Fitting a nanobody to a Streptomyces acetyltransferase

This site on a Streptomyces acetyltransferase mixes acidic and greasy side chains along its helices, beside strands and loops bearing aromatic rings. A binder must cover the nonpolar parts without denying the charged ones water or a partner.

Target sequence: MGVVIRTATGADRELVVGLLDEAFQDDPVSGWVFPGAEYRRATHHRLMAAFTDIVLDAGRIDLTEDGSACALWMPTPAGEHDEDDDGPALVREAVDPANERVELIGRLTAEIHPAERAHEYLWMIGVRPGRQGEGLGGALIGSVLDRCDDDGVPAYLEASSARSRRLYERLGFELLGSPLELPDGPPMFPMWREPRATAS

Starting nanobody: QVQLQESGGGLVQAGGSLRLSCAASGTTSSLVIGGWYRQAPGKERELVAGILGYNRTFYADSVKSRFTISRDNAKNTVYLQMNSLKPEDTAVYYCAALRVRYPMTLYWGQGTQVTVSS

In silico complex, binder last:
């Protein structure tokens, strides 16, 4: 009954971009960033491409063998670093210079991101429409969380819906502080998971 | 950790061309998402051109059709080909790379001077 999971490479780029673009079309946060279904269909893939390229370079993408679900992970060191200027703006320029919400969500999520302890950051997880409810998301997350437990590493994410919050709670994530309020948009829910003790 | 080093600046006559290079060194970061910025005296730094992954480039309106950004992955180097240069292109040009860390930030080179005489 096991789901076969592998690490994506540059050869998987277009598969991952397409999967994320399709999976997030109806996501409330994606809808806020890209208001209007026609605009979102035309443009949203550019943000997914940016995220995919960033994570292929600096993180890890786990992908089900059949290409129906993926999770984008970023190892995040402890400590704050110098307040910086135009990272989110560069992403906005790559996606749509007129779309200020692309830049704003990057700045808002960075502002609340915990800095005290090194952790694994689940940046995005997507399941192809028609395959949701089959436990694929849980399987993808669980494989990394098992490694986090072996290594004593916490995990962090911002949940975008009440449904996804329930999945993360079952996996041991707990709400971390207050929701992130997007102006005229849905809330996002920062959540933190302590590693579970293992025999040693 | 990541160091970005620009080269290729200099003095050029209006209508001329220059090619800037930005080489990344240090740990494991690549120039997957990067760009060129410029700053003229007394002005704010502005984006000139950017590159995203393998197939997306973008440009400021003021340089479209005249400047071309490209990348050589084997050398971990990004180039800016600048044609039909104008005196208003005179500035210090900076290479920047987007590193996805908390918070998302840019790493900057030290800059290279481009001076376009009329």
């Amino acid at each position: 009954m096991g789901v076969v999971i592998r690490t994506a490479t540059g050869a998987d780029r277009e598969l991952v971009v397409g999967l994320l673009d399709e999976a997030f079309q109806d996501d409330p946060v994606s809808g806020w960033v890209f208001p209007g279904a026609e605009y979102r269909r035309a443009t949203h893939h550019r943000l997914m491409a940016a995220f995919t390229d960033i994570v292929l370079d600096a993180g890890r993408i786990d992908l089900t063998e059949d290409g129906s679900a993926c999770a984008l992970w970023m190892p995040t060191p402890a400590g704050e670093h110098d307040e910086d200027d135009d990272g989110p703006a560069l992403v906005r320029e790559a996606v749509d210079p007129a779309n200020e919400r692309v830049e704003l969500i990057g700045r808002l999520t960075a502002e609340i991101h915990p800095a005290e302890r090194a952790h694994e950051y689940l940046w995005m997880i997507g399941v192809r429409p028609g395959r949701q409810g089959e436990g694929l998301g849980g399987a993808l997350i669980g494989s990394v969380l098992d490694r986090c437990d072996d290594d004593g590493v916490p995990a962090y994410l911002e949940a975008s819906s009440a449904r996804s919050r329930r999945l993360y709670e079952r996996l041991g994530f707990e709400l971390l502080g207050s929701p992130l309020e997007l102006p005229d948009g849905p809330p996002m829910f920062p959540m933190w998971r302590e590693p579970r003790a293992t025999a040693s | 950790q990541v160091q970005l080093q620009e080269s290729g600046g200099g003095l050029v006559q209006a209508g001329g061309s220059l090619r800037l290079s930005c080489a990344a060194s240090g740990t494991t970061s690549s120039l997957v998402i990067g760009g060129w910025y410029r700053q003229a005296p007394g002005k704010e730094r502005e984006l000139v051109a950017g590159i995203l992954g393998y197939n997306r480039t973008f440009y400021a309106d003021s340089v479209k059709s005249r400047f071309t950004i490209s990348r050589d992955n084997a050398k971990n180097t990004v180039y800016l080909q600048m044609n039909s240069l104008k005196p208003e292109d005179t500035a210090v040009y900076y290479c920047a790379a987007l590193r996805v860390r908390y918070p998302m930030t840019l790493y900057w080179g030290q800059g290279t001077q481009v001076t376009v005489s009329s």

Both chains are numbered sequentially, without an antibody numbering scheme. All structures and effects came from computational modelling, not measurement. Each mutant was compared with the template, the best design up to that point, and all substitutions were in the nanobody.

1. R56T replaced a CDR2 arginine that lay close to target Arg46. Predicted affinity was much higher, and this mutant became the template. Thr56 rested against target Ala50 and hydrogen-bonded to target Asp53 through both side chain and backbone. Relief of repulsion between positive charges probably contributed, along with the closer fit.

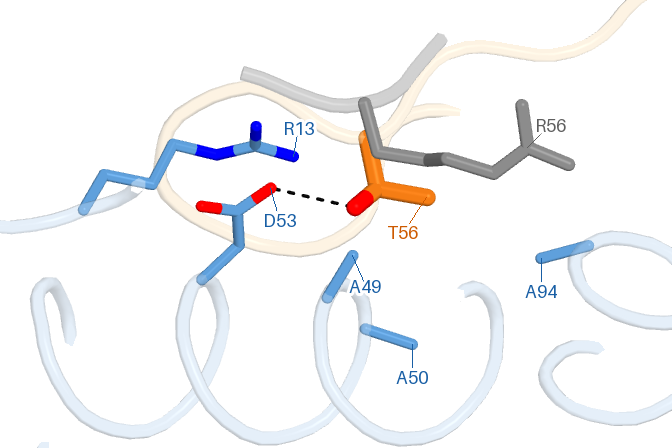
R56T near target Arg13, Ala50 and Asp53, with the old side chain gray, the new one orange and target residues blue. Only one of the repeated predictions is pictured each time, with dashes for its possible hydrogen bonds; the discussion ignores those that don't recur across predictions.

2. G34Q+L52P+Y54K altered CDR1 Gly34, which grazed target Leu90, and two CDR2 residues: Leu52, against target Ile54, Leu90 and Val91, and Tyr54, against target Gly10, Arg13, Asp53 and Leu56. The combination was predicted to diminish binding sharply. No reliable pose emerged, so the cause was uncertain, though proline may have distorted CDR2.

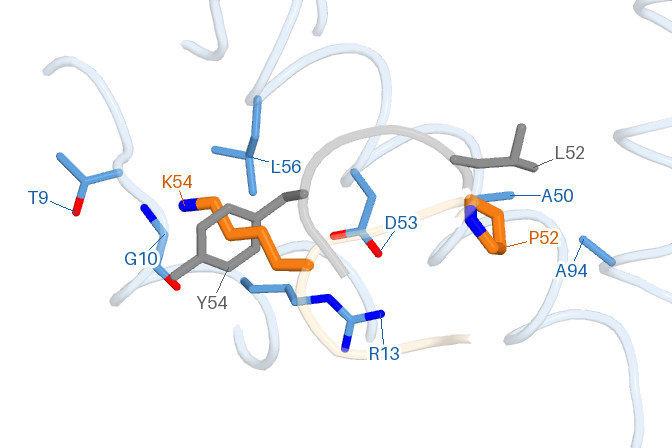
L52P and Y54K near target Arg13, Ala50, Asp53 and Ala94.

3. G53K+T56L changed Gly53, which skimmed target Asp53, Ile54 and Asp57, and Thr56, hydrogen-bonded to target Asp53. The pair was expected to hurt. Lys53 formed a salt bridge with target Asp57 and Leu56 met target Arg46, but the Thr56 hydrogen bonds vanished and Leu52 left its hydrophobic partners for target Ala50. Neither substitution could be blamed separately.

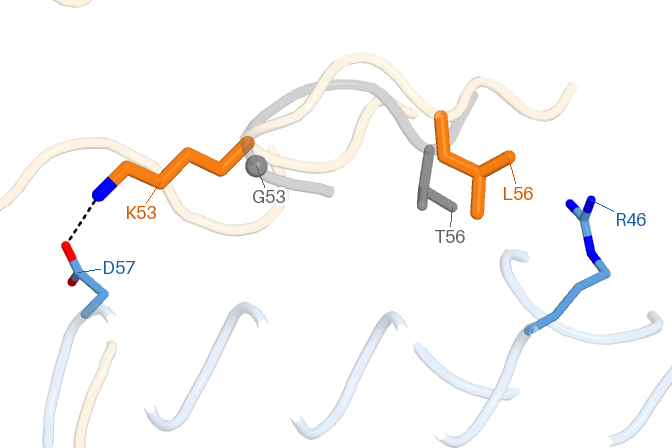
G53K and T56L with target Arg46 and Asp57.

4. N55G+M104L replaced Asn55, which touched target Arg13 and made a backbone hydrogen bond to target Asp53, and CDR3 Met104, only loosely near target Ile54, Gly87 and Val91. The predicted effect was positive, and both were carried forward. Gly55 made no lasting contact, while Leu104 settled against target Ile54, Gly87 and Trp123. Better filling of this nonpolar patch was a plausible reason, though the glycine may also have helped.

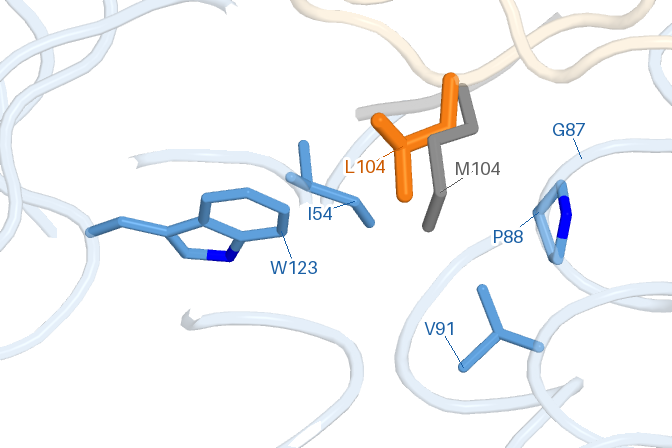
M104L among target Ile54, Gly87, Val91 and Trp123.

5. V100I enlarged a CDR3 residue resting on target Ala58. It was predicted to be tolerated, without a gain, so the template stayed. Isoleucine touched the same alanine, and its extra carbon apparently found nothing more to cover.

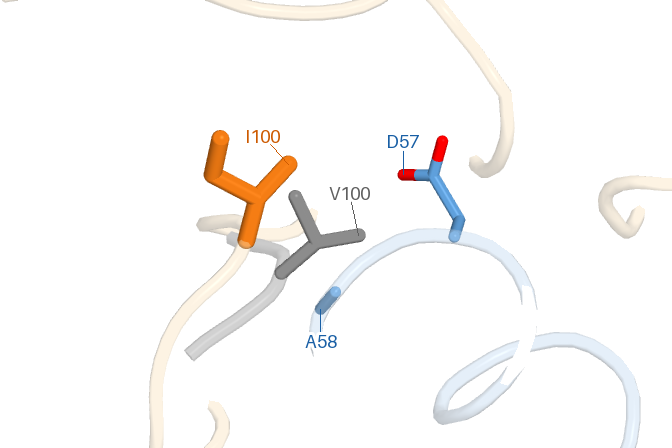
V100I beside target Asp57 and Ala58.

6. L98H changed a CDR3 leucine lying against target Ile54, Gly87 and Leu90. Predicted affinity was lower. Histidine retained only Leu90, the pose moved, and Leu104 lost target Trp123. A flat, polar ring probably suited this greasy surface less well.

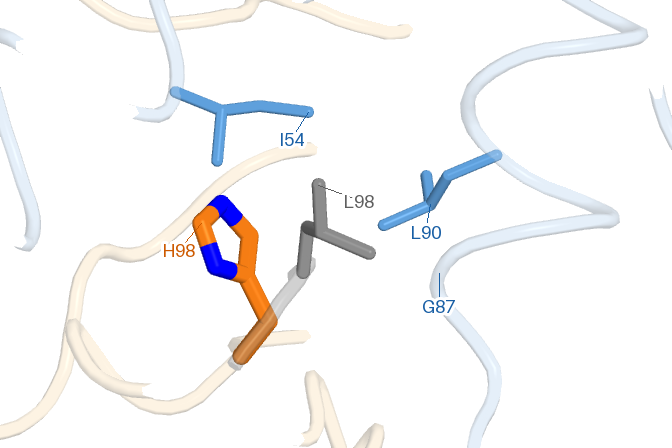
L98H with target Ile54, Gly87 and Leu90.

7. L52G+G53S+L106Y altered Leu52, against target Ala50 and Ala94; Gly53, whose backbone hydrogen-bonded to target Asp53; and CDR3 Leu106, against target Asp86 and Gly87. This mutant was predicted to be severely damaging. It could not be placed with confidence, leaving lost bulk at 52 and crowding at 53 or 106 as possible explanations.

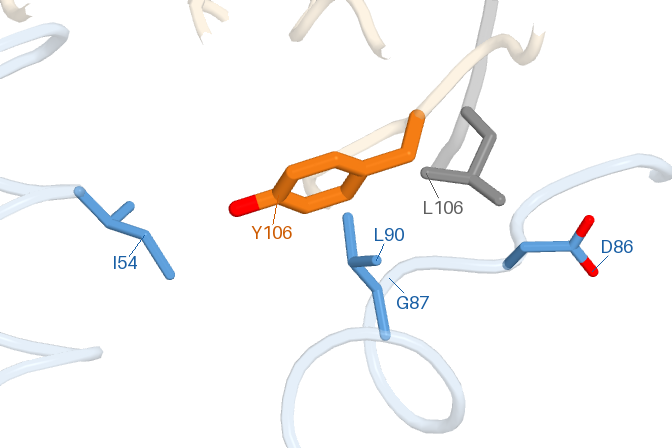
L106Y near target Ile54, Asp86, Gly87 and Leu90.

8. F58L+L98I changed CDR2 Phe58, which covered target Leu90, Glu93 and Ala94, and Leu98, which touched target Ile54, Gly87 and Leu90. The predicted effect was strongly negative. Leu58 no longer reached target Leu90, while Ile98 kept only that contact. Both remained hydrophobic, suggesting that shape mattered as well.

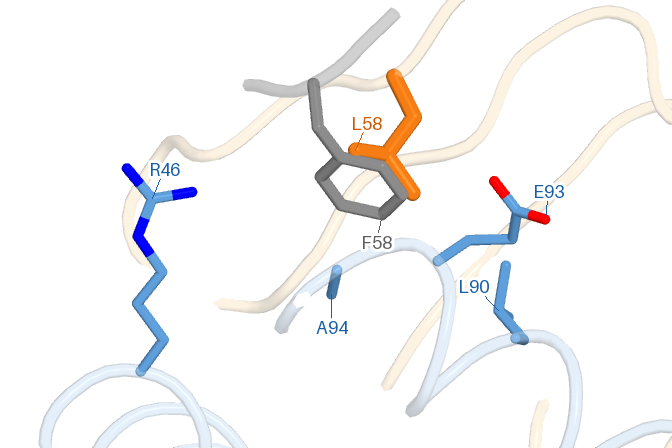
F58L with target Leu90, Glu93 and Ala94.

9. G53T+P103Q+L106R replaced Gly53, bonded through its backbone to target Asp53; CDR3 Pro103, against target His81; and Leu106, against target Asp86 and Gly87. Together they were predicted to diminish binding. Thr53 touched target Asp57, Gln103 hydrogen-bonded to the backbone of target Asp82, and Arg106 formed a salt bridge with target Asp86. However, the nanobody shifted and Ile33, Leu98 and Leu104 all left target Ile54, a loss that may have outweighed the polar gains.

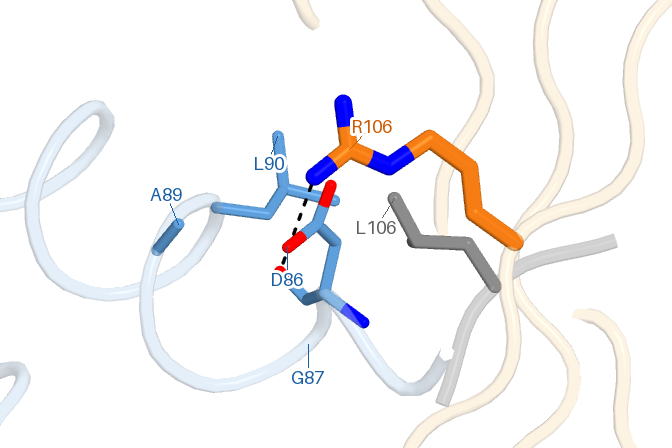
L106R beside target Asp86, Gly87 and Leu90.

10. F58I+Y102W changed Phe58, over target Leu90, Glu93 and Ala94, and CDR3 Tyr102, which lay among target Met74, Thr76, Ala110, His113 and Tyr121 and hydrogen-bonded to the Ala110 backbone. Predicted affinity fell. Ile58 kept the same partners, while Trp102 traded target Met74 for Thr109 and Trp123 and hydrogen-bonded to His113 instead. These contacts did not explain the decline.

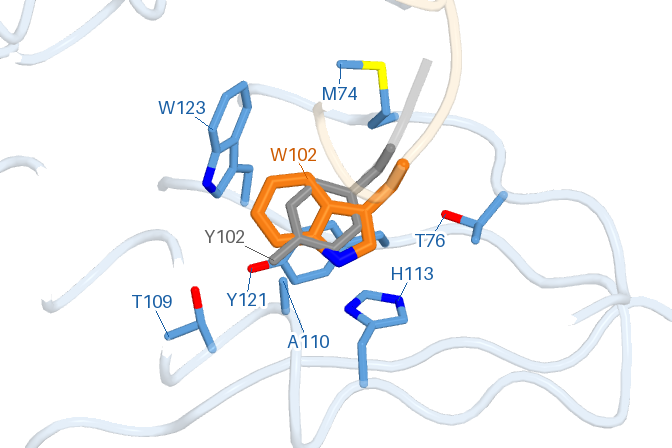
Y102W among target Thr76, Ala110, His113, Tyr121 and Trp123.

11. Y54D put an acid in place of the tyrosine touching target Gly10, Arg13, Asp53 and Leu56. It was expected to hurt. Asp54 formed a salt bridge with target Arg13 but also approached target Glu14 and gave up the other contacts. Repulsion from the glutamate may have offset the new pairing.

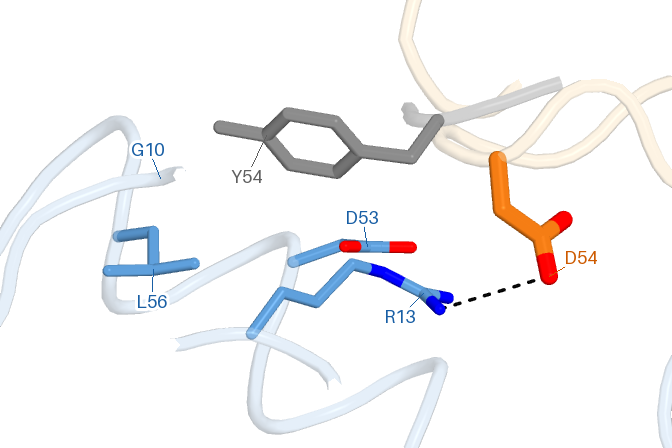
Y54D with target Gly10, Arg13, Asp53 and Leu56.

12. G53D+L98G+R99K altered Gly53, bonded to target Asp53; Leu98, against target Ile54, Gly87 and Leu90; and CDR3 Arg99, which brushed target Asp82. Predicted affinity was far lower, and no dependable binding mode was found. An added acid near target Asp53 and Asp57 and a gap left by Leu98 were both plausible causes.

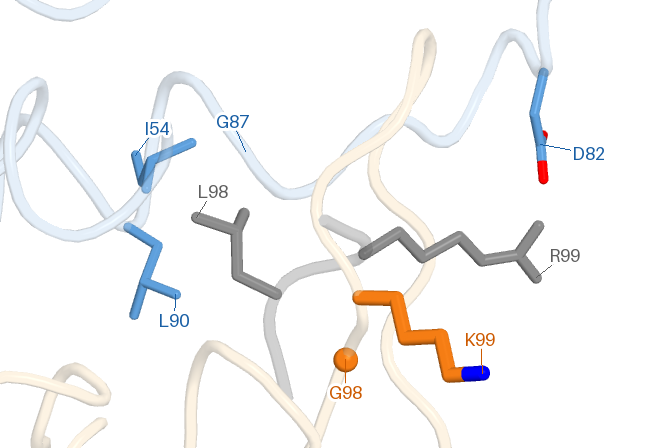
L98G and R99K near target Ile54, Asp82, Gly87 and Leu90.

13. G34N+R101G replaced Gly34, which had no consistent contact, and CDR3 Arg101, which leaned on target Pro77. The pair was predicted to be advantageous and entered the template. Asn34 only grazed target Leu90, while Gly101 made a backbone-to-backbone hydrogen bond with target Ala58, and the Gly53 backbone bonded to target Asp57. Glycine may have let CDR3 approach more closely, but neither substitution was tested alone.

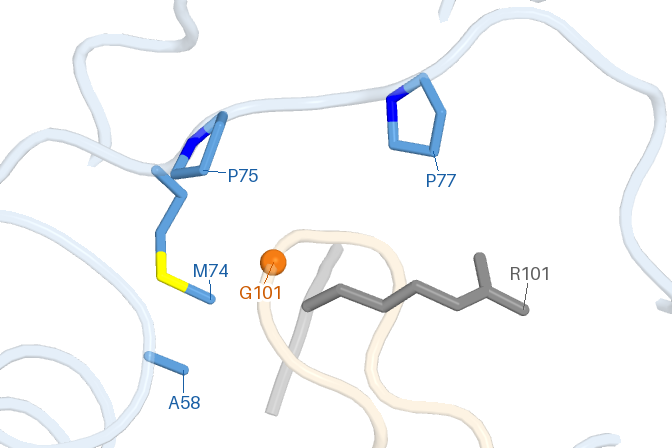
R101G near target Ala58, Pro75 and Pro77.

14. L52F+Y54V+T56L changed Leu52, against target Ala50 and Ile54; Tyr54, against target Gly10 and Leu56; and Thr56, hydrogen-bonded to target Arg13 and Asp53. This mutant was predicted to boost binding and became the template. Phe52 spanned target Ala50, Asp53, Ile54, Leu90 and Ala94, Leu56 covered target Ala49 and Ala50, and Val54 had no regular partner. Tyr102 gained hydrogen bonds to target Thr76 and Thr109, while Gly101 lost its bond. Broader nonpolar coverage probably compensated for the lost polar links. T56L had also appeared in mutant 3, so the accompanying substitutions seemed to matter.

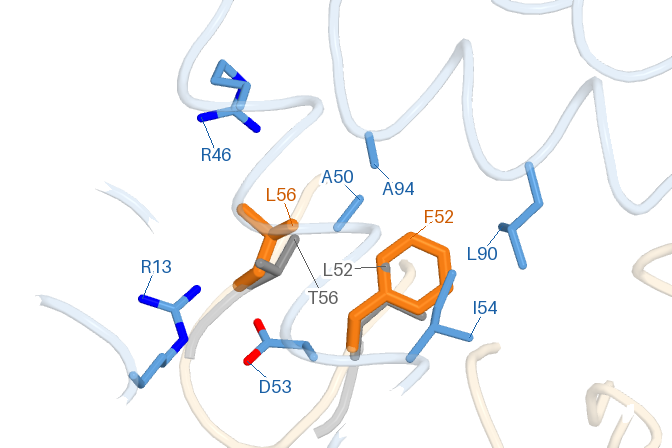
L52F and T56L with target Ala50, Asp53, Ile54, Leu90 and Ala94.

15. Y102R replaced the tyrosine that hydrogen-bonded to target Thr76 and Thr109 and nestled against target His113, Tyr121 and Trp123. The predicted effect was large and negative. Arginine lay along target His81, His113 and Ala115, losing both hydrogen bonds and the Tyr121 and Trp123 contacts. A flexible, charged chain apparently could not fill this aromatic pocket.

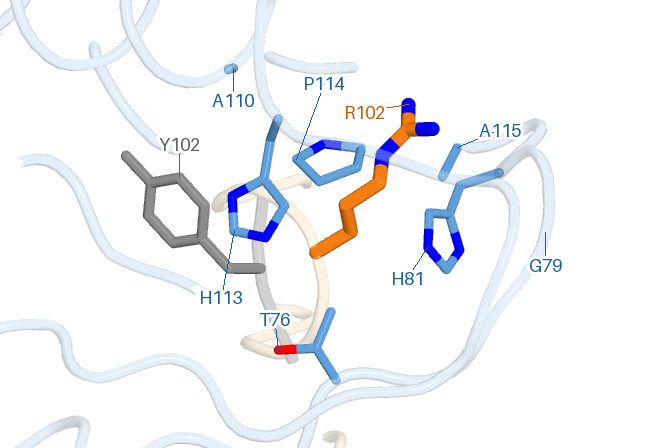
Y102R near target Thr76, His81, His113 and Ala115.

16. T105S removed a methyl group from a CDR3 residue touching target Asp85. Predicted affinity was essentially unchanged, and the template was kept. Serine hydrogen-bonded to target His81 instead, perhaps an even exchange along this polar loop.

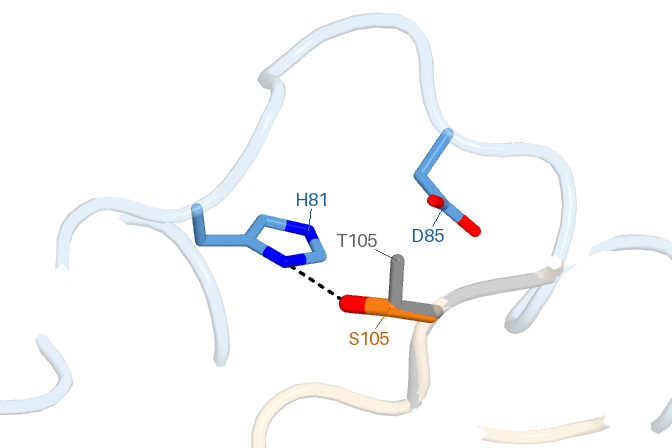
T105S with target His81 and Asp85.

17. F58I, now on its own, removed the ring covering target Leu90, Glu93 and Ala94. It was predicted to be damaging. Ile58 missed target Leu90, Phe52 lost target Ala50 and Ala94, and Leu56 lost target Ala49. The ring probably gave a broader fit and supported its CDR2 neighbours, which could also account for mutant 10.

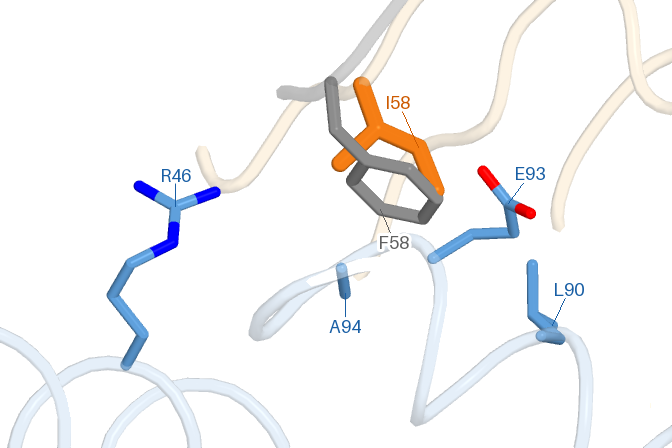
F58I beside target Leu90, Glu93 and Ala94.

18. L31I+I33L+Y102R changed two CDR1 residues with no persistent contacts, along with Tyr102 in the pocket of target Thr109, His113, Tyr121 and Trp123. The combination was expected to hurt greatly. Ile31 brushed target Asp57 and Leu33 reached target Leu90, but Arg102 again turned toward target His81, and the pose shifted, loosening Phe52 and Leu56. Given mutant 15, the arginine was the likely main cause.

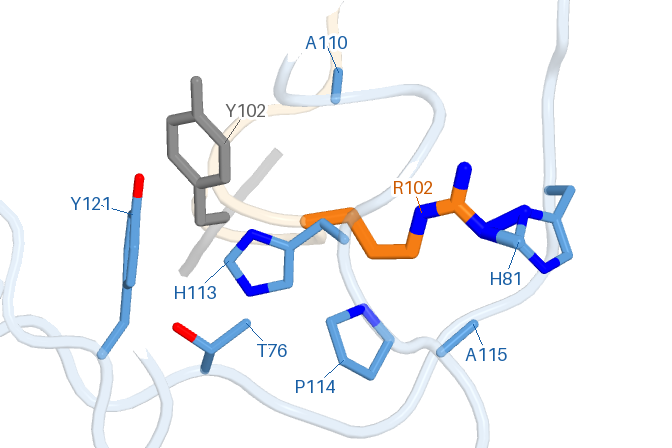
Y102R near target His81, His113, Ala115 and Tyr121.

The best design was mutant 14, which differed from the start by G34N+L52F+Y54V+N55G+R56L+R101G+M104L. Its predicted affinity was much higher than the starting nanobody's, and its interface was modelled with confidence.

Final nanobody: QVQLQESGGGLVQAGGSLRLSCAASGTTSSLVINGWYRQAPGKERELVAGIFGVGLTFYADSVKSRFTISRDNAKNTVYLQMNSLKPEDTAVYYCAALRVGYPLTLYWGQGTQVTVSS

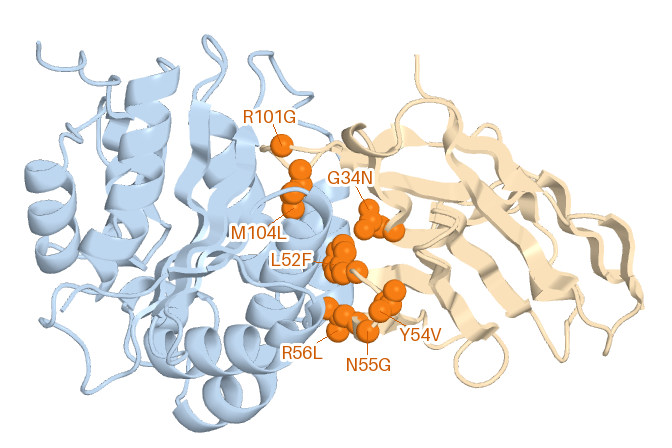
The final complex, with the target pale blue, the nanobody pale orange and side chains that differ from the start as orange spheres.

For this target, the predictions favored well-fitted hydrophobic side chains across the helices: phenylalanine at nanobody positions 52 and 58 over target Leu90 and Ala94, and leucine at 98 and 104 around target Ile54. Position 56 did best uncharged, and 102 with a tyrosine that both met target Tyr121 and Trp123 and made hydrogen bonds. The Gly53 backbone and framework Arg71 paired with target Asp57, while Leu106 covered target Asp86, Gly87 and Leu90. Positions 100 and 105 accepted conservative changes. The evidence for 58, 98, 102 and removing Arg56 was the most direct, since other preferences came from combinations.

The predictions argued against arginine at 56 or 102, aspartate at 54, histidine at 98 and trimming the ring at 58. Every mutant that replaced Gly53 fared worse, although each carried other substitutions. New salt bridges did not rescue mutants that also gave up nonpolar contact.